Target, a universal stress protein from Chloroflexota: MATSKQLKVLKVPFNRVIAVVTDDPSDIHTVTRAADIVRVERGHLFIIYVIKVARSLPLDAEVDDQLARGEQILNRSERLARLPRSDIDTQLLQARETGPAVIHEVITRDADAVVIGASYPREYGPFSLGKDIPYILEHAPCDVILWREHNSAERTQGRISRSGRI

Starting nanobody, numbered sequentially along its chain: EVQLVESGGGLVQPGGSLRLSCAASGYPFGLYDFGWYRQAPGKGREFVAAINPYGDTDYADSVKGRFTISRDNSKNTVYLQMNSLRAEDTAVYYCAAEGVTGYTAAYWGQGTQVTVSS

Backbone model:
Amino acid sequence: MATSKQLKVLKVPFNRVIAVVTDDPSDIHTVTRAADIVRVERGHLFIIYVIKVARSLPLDAEVDDQLARGEQILNRSERLARLPRSDIDTQLLQARETGPAVIHEVITRDADAVVIGASYPREYGPFSLGKDIPYILEHAPCDVILWREHNSAERTQGRISRSGRI
Amino acid sequence: EVQLVESGGGLVQPGGSLRLSCAASGYPFGLYDFGWYRQAPGKGREFVAAINPYGDTDYADSVKGRFTISRDNSKNTVYLQMNSLRAEDTAVYYCAAEGVTGYTAAYWGQGTQVTVSS
């Protein structure tokens, strides 16, 4: 008889997944959903945080405060993923723009999916996803998974009984 | 790796126009910030204009309103439209691609001469 794994692979599984964290509340779901995807087939998760470097500075400038913050974000994200250490890597990058840096990493790591989170921060004027998310959606040479949590603050506080059944 | 080849330079009278092209080869063109720089005899290389993957542009004060940078990702080409040219615009113009991250190499073209004289 067919095993249960045949039912789980009705689609090509994602084996090399990038999760992009941005130091915003959506990071929690970005990481945990990417980890859930990777766990299905014992794939590999790459968690990436991009420090945007102003044009007034060299691209490789030493930005110690931002480096320290990025390491904190990546360390927290790695713990949230709850994957074996052999199945996860984190990367802190410096770039002018997040979108192109993410695409570069997709190519370099031969990723078959990238997971990005979205929240709806309202600025004056109409809704916008900014420039990075649309750029990644348009240009990534892999599958893109956009996770938009309806209300991330309430979900974080109110839904801890999961246990993977969301 | 990226290779950059400039073209479109030449001799032009003051007040005239030229359009420089920078043909890039090598994947991935769309990820790079591109810039134009120029170097007059006896001077250092100076920034002229830049354009990022999102199409945002930046210009040196000396060329604002006269020069326009653009890119065409379908042709892997960056342009510099130079209008209202002045004698002080005489220089070798270089196209450059900045690395995508702090760990990615930068690339430079070999340059094209622009001469503005009456």

All structures and binding effects here are model predictions, not laboratory measurements.

## Round 1: P53T/Y54Q

P53T/Y54Q likely makes the binder looser than the starting sequence, which remains the parent sequence. In CDR2, P53 rests on target P100 and Y135, while Y54 packs against target E97, P100, K131 and Y135 and hydrogen-bonds to target D132 and the G99 backbone. T53 finds no lasting contact, Q54 only grazes the target, and the binder shifts position.

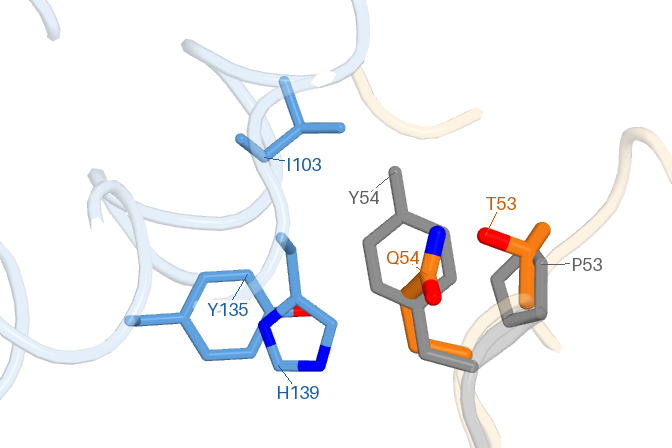
P53T/Y54Q near target I103, Y135 and H139, with the old binder overlaid on the new pose (old side chains gray, new orange, target blue). In every panel, a dashed line is a polar contact in that particular model; the text follows the consensus of the predictions, so the two can differ.

## Round 2: Y54E

The Y54E variant is predicted to lose much of its affinity. It cannot be placed reliably on the target, so its contacts are unknown. Plausibly, glutamate gives up the ring's packing and brings negative charge toward target E97 and D132.

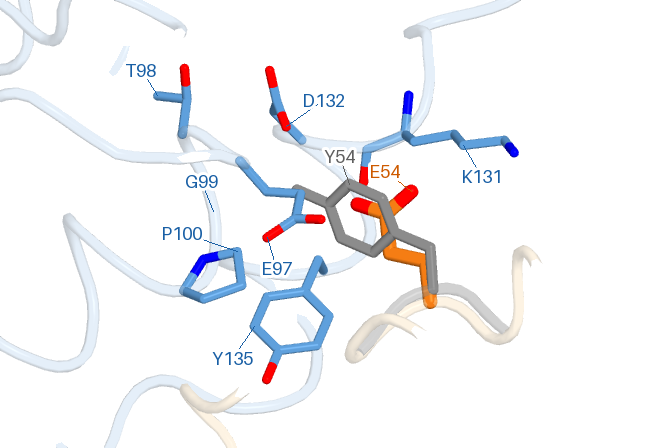
Y54E overlaid on the earlier pose, among target E97, P100, K131, D132 and Y135.

## Round 3: G99S

The binder is changed by G99S in CDR3, and the modelled result is impaired binding. Both residues merely brush target L59, though binder Y27 loses its contact with target I107. The local contacts do not explain the decline.

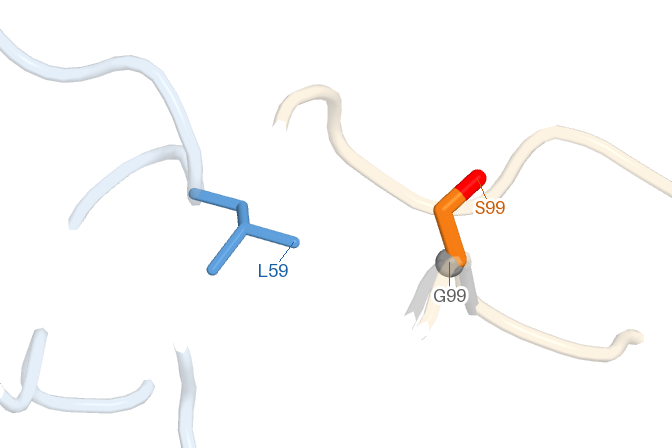
G99S beside target L59.

## Round 4: T101F

Predicted affinity for T101F: a large decline from the parent sequence. This CDR3 threonine touches the target lightly, whereas phenylalanine packs against target L93, A101, H104 and E105. Neighbouring binder V100 trades target P100 for A101, so the ring may win its contacts by unseating the loop.

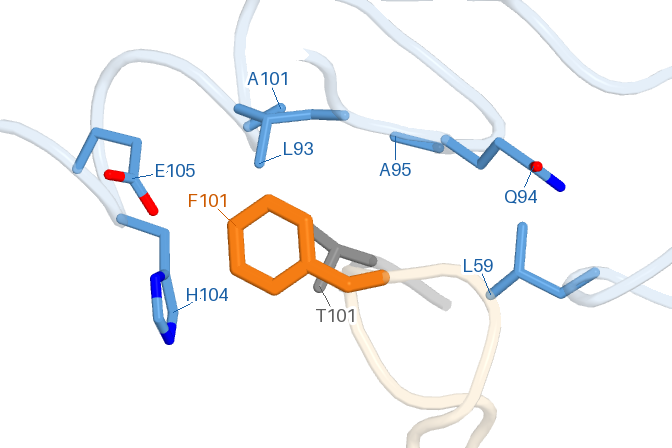
T101F among target L93, A101, H104 and E105.

## Round 5: L31Y/Y54F

Edited by L31Y/Y54F, the binder is expected to bind far less strongly. In the parent sequence, CDR1 L31 nestles among target P100, I103, H104 and Y135. The variant has no dependable placement. Crowding at 31 and the missing hydroxyl at 54 are both possible causes.

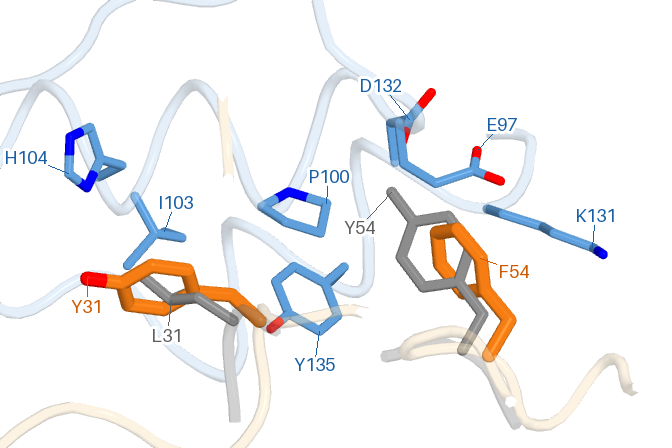
L31Y/Y54F with target P100, I103, H104, D132 and Y135.

## Round 6: Y54N/Y103F

Y54N/Y103F is predicted to loosen binding. N54 hydrogen-bonds to target Y135 and touches H139, but the wider tyrosine network disappears. The binder shifts, losing the bond from its G30 backbone to target Y135. In CDR3, F103 keeps the packing on target L93, which points to position 54 as the likelier cause.

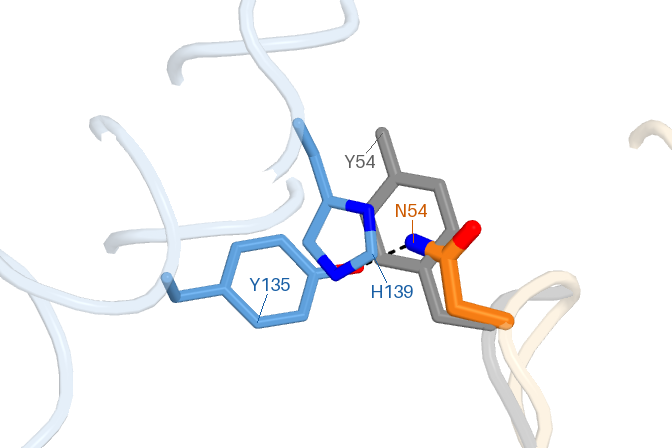
Y54N near target Y135 and H139, with the old binder overlaid on the new pose.

## Round 7: G30V

The G30V variant gains predicted affinity and becomes the parent sequence. This CDR1 position keeps its backbone hydrogen bond to target Y135 and now also packs against target H139. Valine probably helps by covering surface that glycine cannot reach.

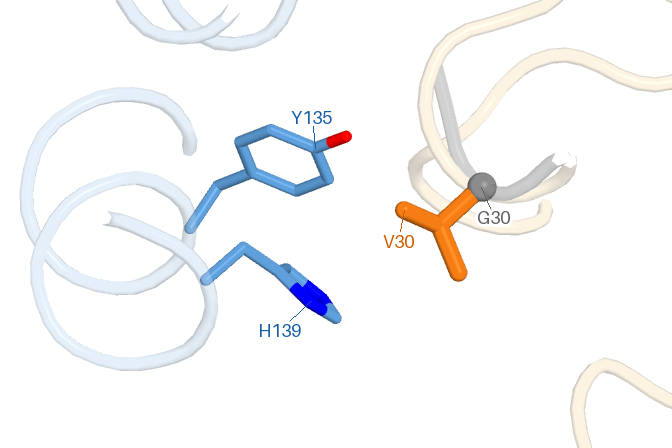
G30V beside target Y135 and H139.

## Round 8: G102R

The binder is changed by G102R, with no net effect on computed binding, and the edit is not kept. The backbone hydrogen bond from this CDR3 position to target Q94 persists. Arginine adds another bond to Q94 and packs against target L59, D60 and Q94. The cost of ordering a long side chain may offset these gains.

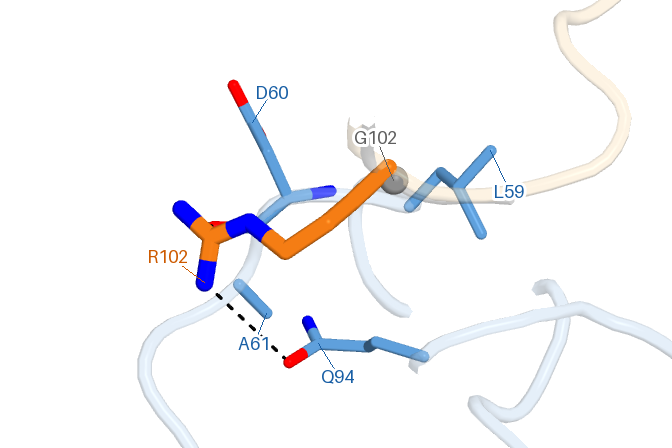
G102R with target L59, D60, A61 and Q94.

## Round 9: E98W/G102K

Predicted affinity for E98W/G102K: a steep drop from the parent sequence. CDR3 E98 forms salt bridges with target R55 and R96, while tryptophan holds no stable contact. K102 makes the same contacts as the tolerated arginine, so the lost bridges are the probable cause.

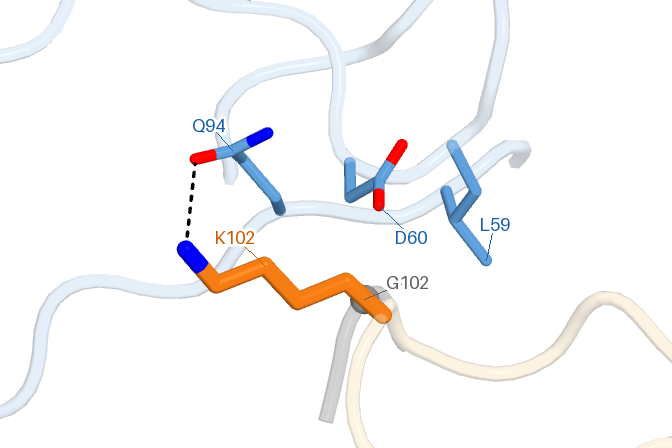
G102K with target L59, D60 and Q94.

## Round 10: V100I/G102N

With V100I/G102N, the binder is expected to bind more strongly, and both edits join G30V in the parent sequence. I100 retains valine's contacts with target P100 and H104. N102 keeps the backbone pairing with target Q94, adds a hydrogen bond to that residue's backbone, and packs against target D60 and Q94. Binder T101 settles onto target A101, while binder E98 leaves target L59. Neither edit is tested alone, so the gain belongs to the pair.

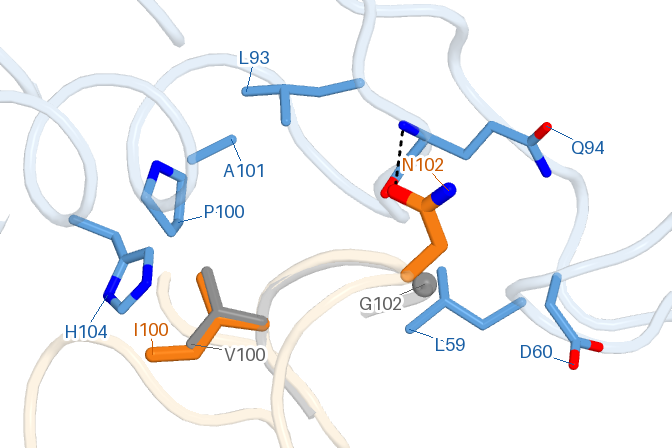
V100I/G102N with target D60, Q94, P100, A101 and H104.

## Round 11: V30G/N52D

V30G/N52D likely gives a looser binder than the parent sequence. Glycine surrenders the packing on target H139. In CDR2, N52 hydrogen-bonds to target E97; aspartate gains a salt bridge to target R55 but puts a like charge beside E97. Both edits may contribute.

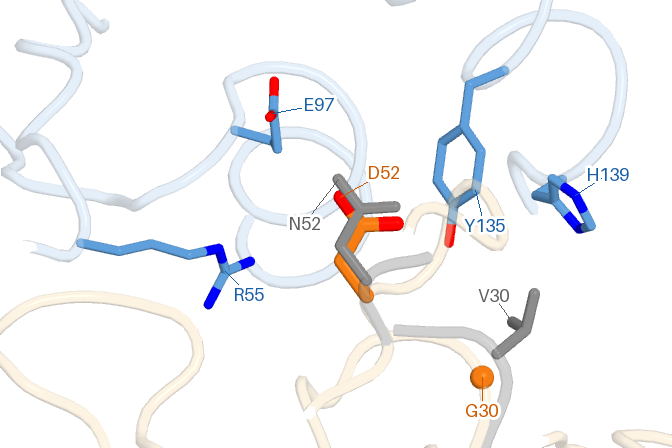
V30G/N52D with target R55, E97, Y135 and H139.

## Round 12: I100Y

The I100Y variant suffers a large loss of modelled affinity. Tyrosine still contacts target P100 and H104 and even hydrogen-bonds to H104. However, packing is lost between binder E98 and target R96, and between binder T104 and target H104, suggesting that the ring is too bulky for CDR3 to sit as before.

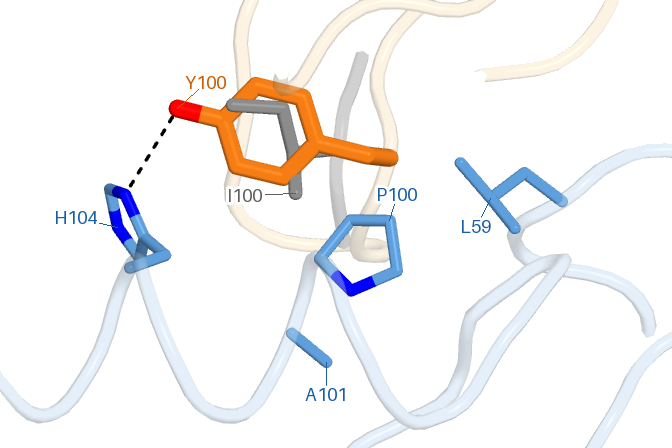
I100Y among target L59, P100, A101 and H104.

## Round 13: P53A

The binder is changed by P53A, and predicted binding stays about level, so the parent sequence stands. Alanine keeps the contact with target Y135 and drops the one with target P100, which appears dispensable at this position.

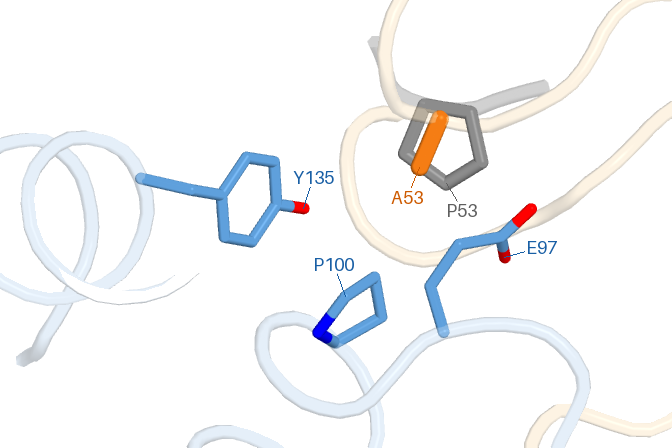
P53A near target E97, P100 and Y135.

## Round 14: Y54H/Y103F

Computed affinity for Y54H/Y103F: a decline from the parent sequence. H54 lies against target E97, K131 and Y135 but lacks tyrosine's two hydrogen bonds and its contact with target P100. Binder N52 also loses its bond to target E97. F103 again holds target L93, leaving position 54 the main suspect.

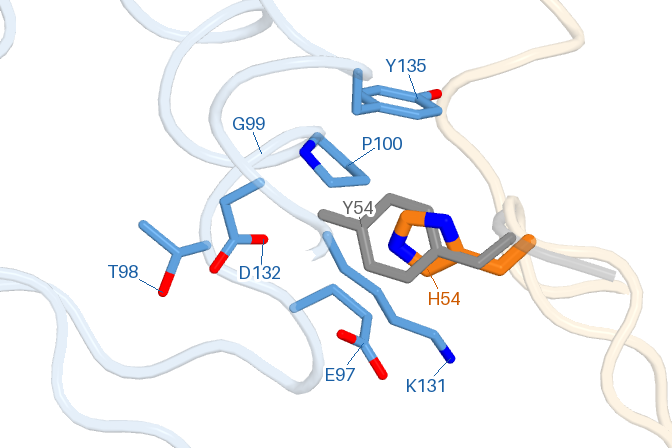
Y54H among target E97, G99, P100, K131, D132 and Y135.

## Round 15: Y54F/E98T

Edited by Y54F/E98T, the binder is predicted to bind less strongly. F54 preserves much of the ring packing but has no hydroxyl for target G99 and D132. T98 forfeits the salt bridges to target R55 and R96. The two losses cannot be weighed separately.

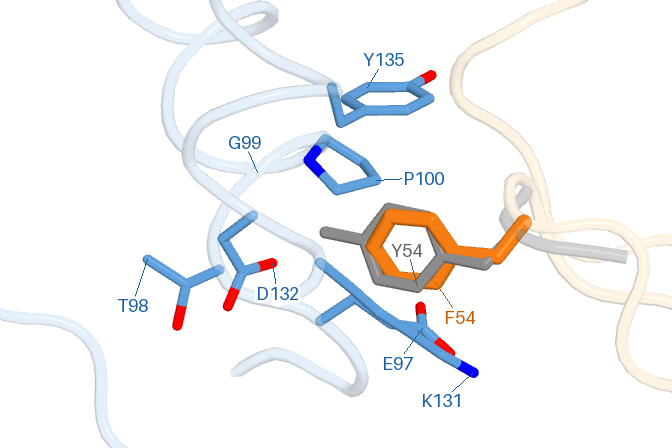
Y54F among target E97, G99, P100, K131, D132 and Y135.

## Round 16: D33W/E98R

D33W/E98R is predicted to make a far looser binder. In CDR1, W33 replaces a salt bridge to target R55 with packing alone, and R98 sets a positive charge beside target R96. A new bridge from binder D58 to target R55 apparently cannot compensate.

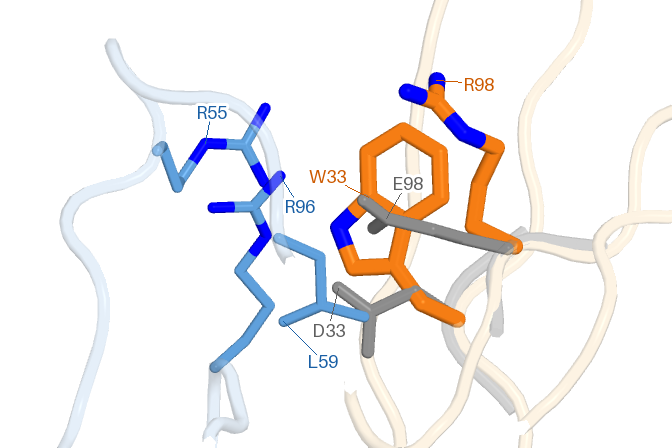
D33W/E98R with target R55, L59 and R96.

## The resulting design

The best design comes from round 10, carries G30V/V100I/G102N, and is predicted to bind far better than the start, with a confidently modelled interface.

Its sequence: EVQLVESGGGLVQPGGSLRLSCAASGYPFVLYDFGWYRQAPGKGREFVAAINPYGDTDYADSVKGRFTISRDNSKNTVYLQMNSLRAEDTAVYYCAAEGITNYTAAYWGQGTQVTVSS

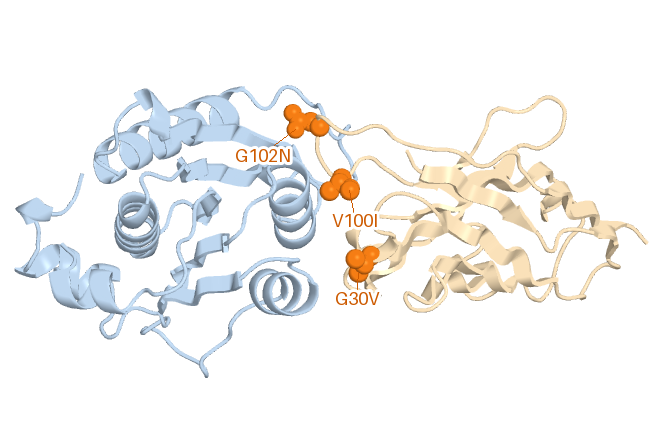
The final complex, with the target pale blue, the binder pale orange and the side chains that differ from the start as orange spheres.

The predictions favor tyrosine at binder position 54, supplying both ring packing and hydrogen bonds to target G99 and D132. Every variant replacing it fares worse, although only Y54E tests it alone. They also favor acidic side chains at binder 33 and 98, facing target R55 and R96, and a neutral hydrogen-bonding residue at 52, beside target E97.

Against the target's helices, the preferred design uses aliphatic side chains of modest size: V30, L31 and I100. Binder 102 pairs with the target strand at Q94 and tolerates added bulk, with asparagine favored alongside I100. Binder 53 accepts proline or alanine.

The predictions argue against aromatic rings at binder 100 and 101, serine at 99, and like charges near target R96 or E97. Extra contacts at one position are a poor guide when neighbouring residues lose theirs.